# Side-chain changes in a minibinder against a tautomerase-like protein

The target is a 4-oxalocrotonate tautomerase-like domain-containing protein from Eubacteriales.

Target sequence: MPMINFDGPVLTIDQKRSLIHGMSQAASQALGIPMAAFTVTLDEHDYSNMGIGGEVLTESVYWGKYKELKD

Starting minibinder, 90 residues: MSEEEVLRDFEEIAKRRIPGPDTPAGKKLVEALVEVFKVFLKVSGGGNPDKLKPIKLEISYTDEESGEFVVLALDFFKVVPEIHKLAAKQ

Predicted structure:
């Protein structure tokens, strides 16, 4: 029972369609498993609901350091 | 930072996180992870690694040759910051 579970940001429906199809196709080709056998879940997250090292992710040194420098 | 550099860095991270990356089964897992991540990179920012957000990716399947159930998961807090850290050093 092949599965792809993805946890990430909020996506548009067009992004979800592209991601679900593309990930299934890529995994199928790499693993030799028919694309039709894959089950995909996309879990969208508010990153303020997530944490690292006991800190809220959006308030952590990992978040501010990389995101602010790249914006 | 180019898409090719990001994908190469991701491949190295995946190899560090899985058991037996140089075995036939490990090579399949690394390849699957890289190809799935490539799709996310295209979908989520047009290939711009500076627009990546943290993700968690898990692939699970039964390997037909060994009959073993294989699970690989990469935590998005560790993967994305590691890629950005490697890019900043280059």
């Amino acid at each position: 029972m092949p599965m792809i579970n993805f946890d990430g940001p909020v996506l548009t429906i067009d992004q979800k369609r592209s991601l679900i199809h593309g990930m299934s196709q890529a995994a199928s080709q790499a693993l030799g498993i028919p694309m039709a056998a894959f089950t995909v879940t996309l879990d969208e997250h508010d990153y303020s609901n997530m944490g690292i090292g006991g800190e809220v992710l959006t308030e952590s040194v990992y978040w501010g350091k990389y995101k602010e420098l790249k914006d | 930072m180019s898409e090719e550099e990001v994908l190469r860095d991701f491949e190295e991270i995946a190899k560090r996180r899985i058991p037996g990356p140089d075995t036939p089964a490990g090579k399949k897992l690394v390849e699957a992870l890289v190809e799935v991540f490539k799709v996310f990179l295209k979908v989520s920012g047009g290939g711009n690694p500076d627009k990546l957000k943290p993700i968690k990716l898990e692939i699970s399947y039964t390997d037909e040759e060994s009959g073993e159930f294989v699970v690989l998961a990469l935590d998005f807090f560790k993967v994305v910051p590691e890629i950005h850290k490697l890019a900043a050093k280059q």

All structures here are computed, and every statement about binding rests on a prediction for the interface, not on a measurement.

In the starting design, binder helix 2 lies along a target helix, with A32, V36, V39, F40 and V43 covering a largely nonpolar surface that includes target L19, M23 and L31. Binder strand 1 pairs with a target strand through backbone hydrogen bonds from K56, E58 and S60 to target D7, N5 and M3. Binder P54, in a loop, rests against target Y47, L57 and W63, while helix 4 reaches target I52, Y62 and Y66. Each variant is made from the best design so far, called the current lead, and compared with it.

Variant 1. With S44L, predicted affinity rises sharply, and this variant becomes the current lead. The serine, in helix 2, has no steady contact with the target, whereas leucine packs against target F6 and L19. It probably extends the hydrophobic patch around binder F40, though new contacts elsewhere with target Y66 may also help.

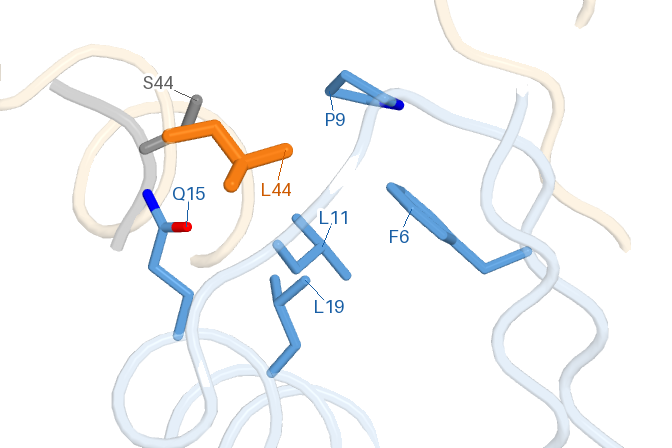
S44L, with the old side chain in gray, the new one in orange, and target F6, P9, L11, Q15 and L19 in blue. Here and below, any dashes link polar atoms that lie close in one sampled model; the text goes by what most predictions agree on, which may be fewer bonds.

Variant 2. E64P makes predicted affinity fall. This loop glutamate has no lasting target contact, and proline only grazes target L31, G32 and I33. Binder I59 also loses target I4, so the rigid proline may disturb the neighbouring strand while adding little itself.

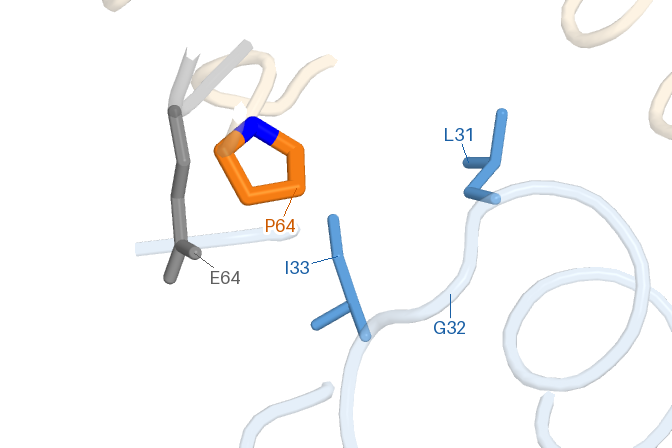
E64P beside target L31, G32 and I33.

Variant 3. For V36M, predicted affinity rises, and the mutation joins S44L in the current lead. Valine in helix 2 touches target M23, while methionine reaches target I4 and A27. A longer, flexible nonpolar side chain seems to suit the space between the target's strand and helix.

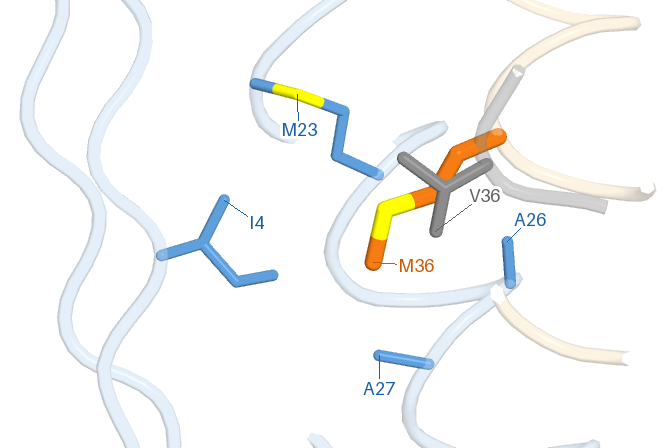
V36M with target I4, M23, A26 and A27.

Variant 4. I59Y brings a fall in predicted affinity. Isoleucine in strand 1 contacts target I4, and tyrosine adds target P2, L31 and F38. However, the binder shifts: its F40 loses target L19 and M23, and its L44 loses target L19. The larger ring appears to gain its contacts at the expense of helix 2.

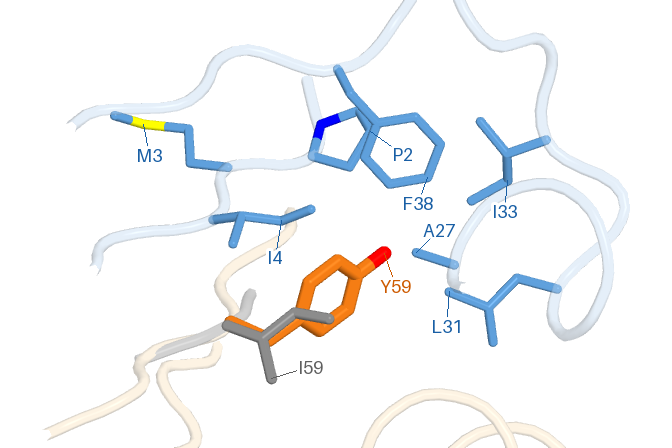
I59Y among target residues including P2, I4, L31 and F38.

Variant 5. With Y61W, predicted affinity falls. Both rings at this strand 1 position lie against target P2, L31 and I33, so tryptophan gains no partner. Meanwhile binder A32 loses target L31 and binder I59 loses target I4, suggesting that the extra bulk loosens nearby packing.

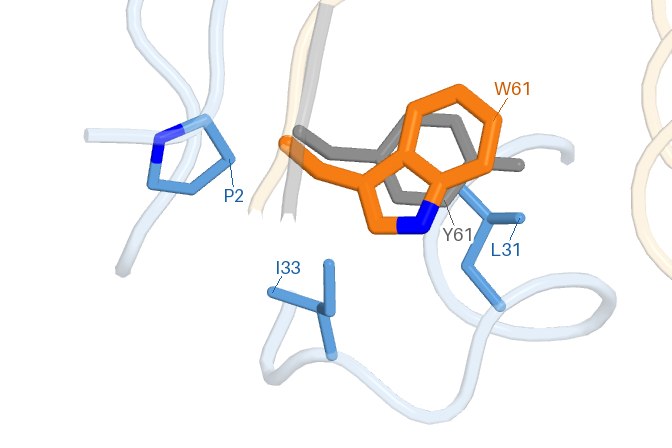
Y61W next to target P2, L31 and I33.

Variant 6. K56Y leaves predicted affinity about the same and is not carried forward. Lysine and tyrosine both lean on target D7 and make the same backbone hydrogen bond to it. Strand pairing uses main-chain atoms, which may explain the tolerance.

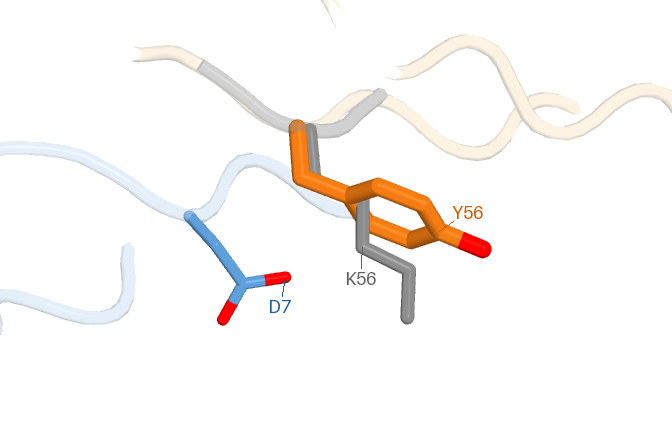
K56Y and target D7.

Variant 7. After E58Y, predicted affinity is essentially unchanged, so the current lead stands. The backbone bond from strand 1 to target N5 persists, and tyrosine adds packing on that residue. Covering a polar asparagine presumably offers little reward.

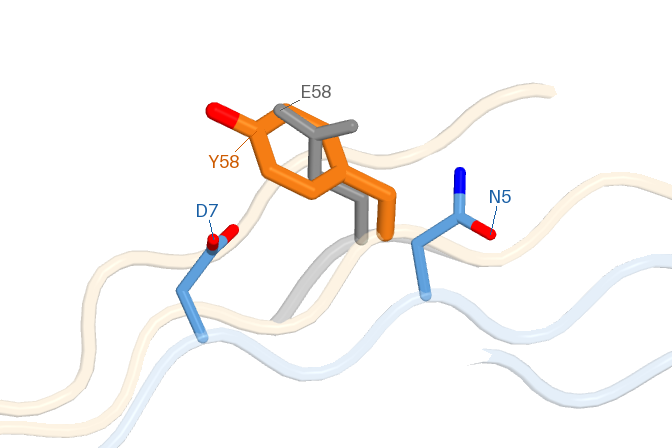
E58Y with target N5 and D7.

Variant 8. A32Y causes predicted affinity to fall. The small alanine in helix 2 sits against target L31, but tyrosine lies on target A26 and A27 instead. Binder M36 loses target I4 and A27, so the ring may be crowding a neighbour one helical turn away.

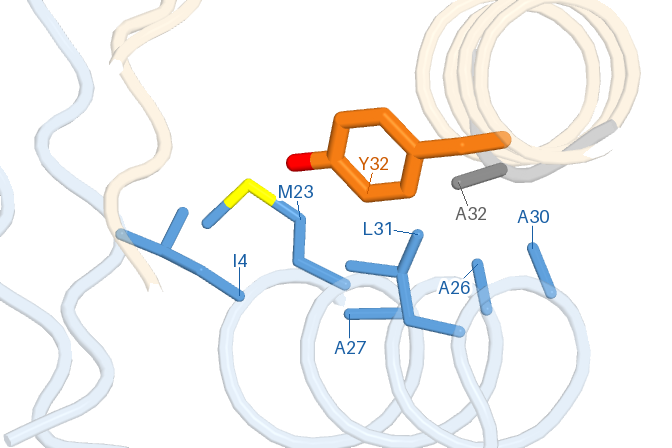
A32Y near target residues including A26, A27 and L31.

Variant 9. When Y61I is introduced, predicted affinity falls. Tyrosine spans target P2, L31 and I33, whereas isoleucine keeps only I33. Taken with the tryptophan variant, this suggests that tyrosine has about the size and shape that this site accommodates.

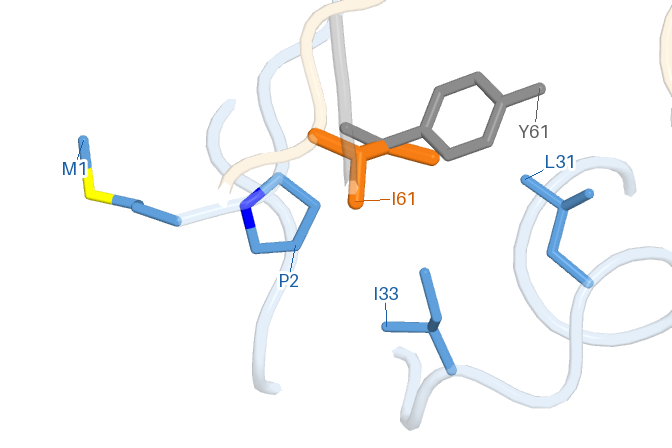
Y61I with target M1, P2, L31 and I33.

Variant 10. F77K leads to a fall in predicted affinity. Phenylalanine in helix 4 packs against target I52 and Y62, while lysine finds no stable partner. Binder P54 also loses target Y47 and L57. Placing a charge at this nonpolar surface probably unsettles the adjoining loop contacts as well.

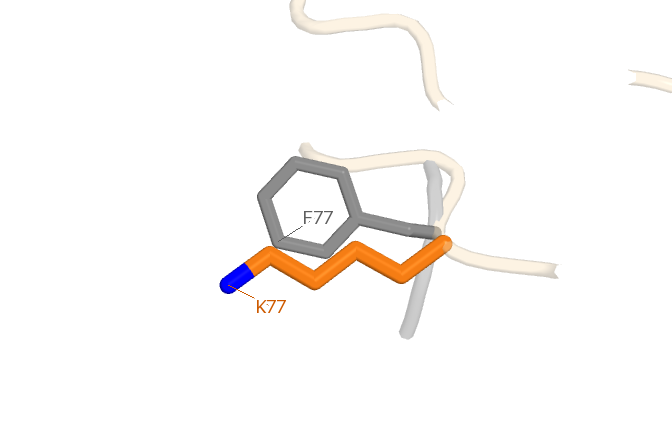
F77K, with the old binder laid onto the new pose and no target residue near enough to draw.

Variant 11. With L44K, predicted affinity falls. Leucine's contacts with target F6 and L19 give way to lysine packing on target P9 and hydrogen bonding to the backbone of target V10. The new bond apparently cannot repay the lost hydrophobic packing, in keeping with leucine's advantage over serine.

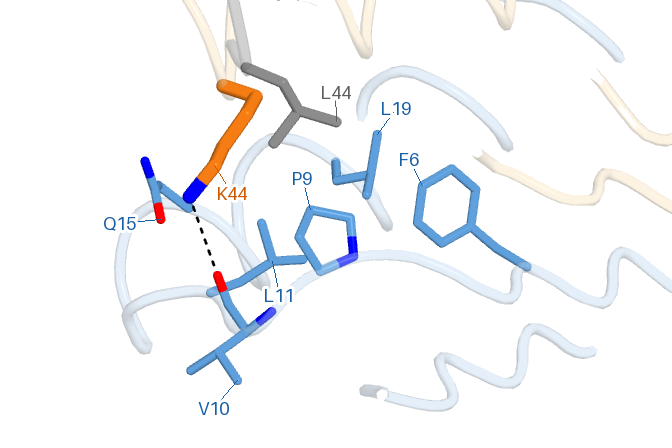
L44K among target residues including F6, P9, V10 and L19.

Variant 12. P54F makes predicted affinity rise, giving a current lead of V36M/S44L/P54F. The loop proline touches target Y47, L57 and W63; phenylalanine keeps these and adds target I52 and Y66. Fuller packing in this aromatic-rich pocket seems to outweigh losing the backbone hydrogen bond to target Y47, along with the contacts of binder M36 with target I4 and A27.

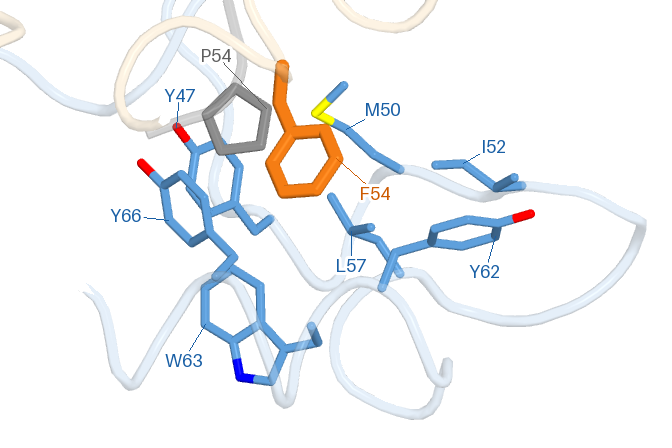
P54F with target residues including Y47, I52, L57, W63 and Y66.

Variant 13. For F54I, predicted affinity falls. Isoleucine gives up the pocket around target Y47 and W63 and touches target F6 instead. Its binder neighbours K53 and I55 gain backbone hydrogen bonds, but these do not appear to make up for the missing ring.

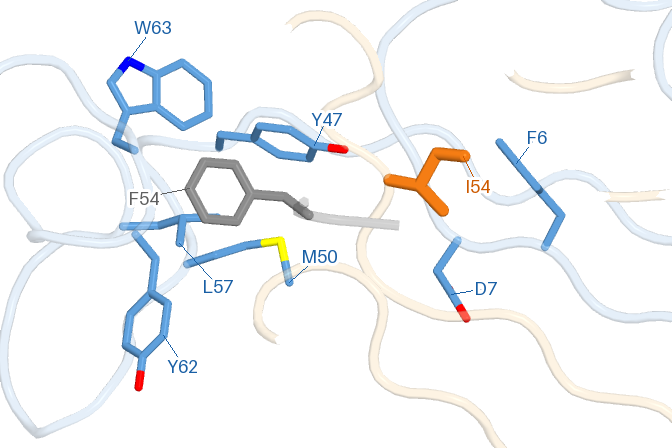
F54I near target residues including F6, Y47, L57 and W63.

Variant 14. With F40Y, predicted affinity falls steeply. Phenylalanine in helix 2 nestles against target F6, L19 and M23, while tyrosine only brushes the last two, and binder L44 loses target F6. The sole chemical difference is a hydroxyl group, which probably finds neither room nor a hydrogen-bond partner in this nonpolar site.

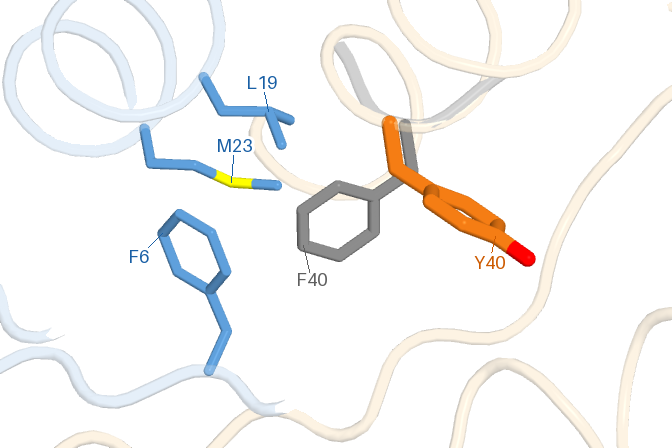
F40Y with target F6, L19 and M23.

Variant 15. K28I produces a fall in predicted affinity. Either side chain at this helix 2 position contacts target L31, and binder M36 regains target A27. The contacts do not explain the result.

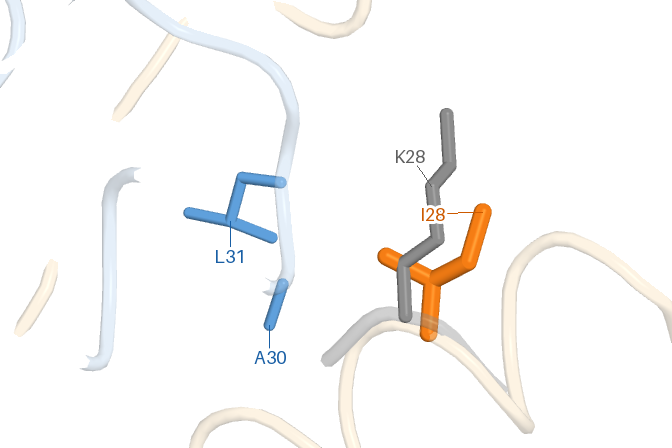
K28I beside target A30 and L31.

Variant 16. On making F54V, predicted affinity falls. Like isoleucine, valine touches target F6 in place of target Y47, I52, L57, W63 and Y66. Hydrophobicity alone seems insufficient here, since neither branched side chain has the reach or flat face of phenylalanine.

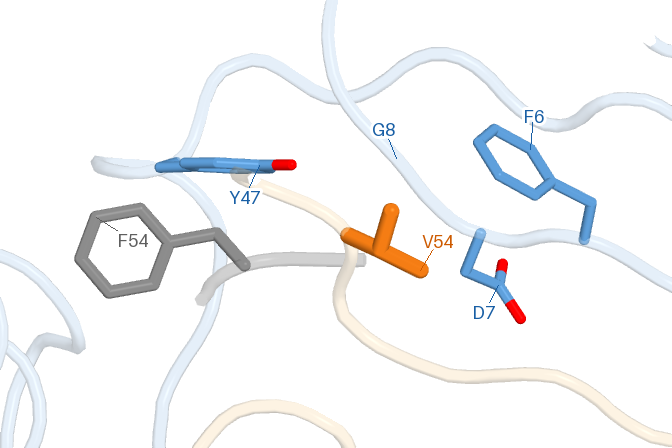
F54V with target F6, D7, G8 and Y47, the old binder laid onto the new pose.

Variant 17. E31S has little effect on predicted affinity and is not kept. Glutamate in helix 2 rests on target A30, which serine hardly reaches. That contact probably contributes little.

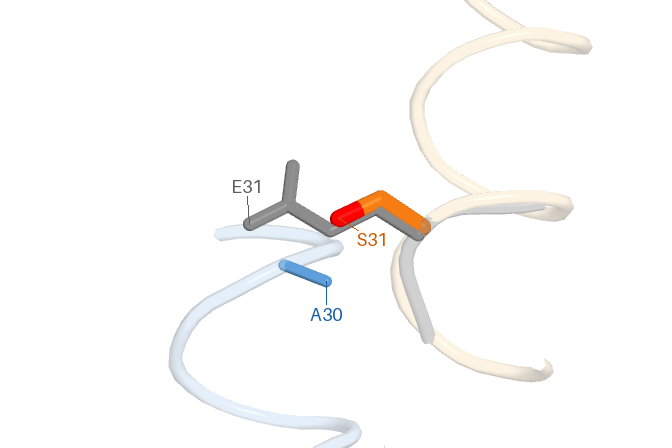
E31S and target A30.

The best design overall is variant 12, V36M/S44L/P54F. Its predicted affinity is far above that of the start, and its interface is modelled with confidence.

Final sequence: MSEEEVLRDFEEIAKRRIPGPDTPAGKKLVEALVEMFKVFLKVLGGGNPDKLKFIKLEISYTDEESGEFVVLALDFFKVVPEIHKLAAKQ

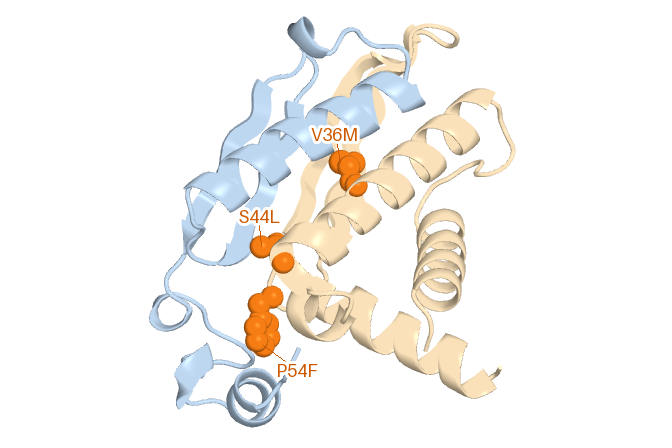
The final complex, with the target in pale blue, the binder in pale orange and the side chains changed by V36M/S44L/P54F as orange spheres.

The predictions favor a binder that pairs with the target's strand at M3, N5 and D7 and covers the nearby nonpolar surfaces with closely fitting side chains. On binder helix 2, that means phenylalanine at 40, leucine at 44 and methionine at 36, facing the patch formed by target F6, L19 and M23, with a small residue at 32. The target region around Y47, I52, Y62 and W63 is best served by phenylalanine at binder positions 54 and 77, and target P2, L31 and I33 by tyrosine at binder position 61.

Binder positions 31, 56 and 58 each tolerate the one substitution tried. The predictions argue against a hydroxyl on the ring at 40, serine or lysine at 44, lysine at 77, short branched residues at 54, isoleucine at 28 or 61, and proline at 64. They also disfavor extra bulk at 32, 59 and 61, where a larger ring comes with lost contacts at other binder positions.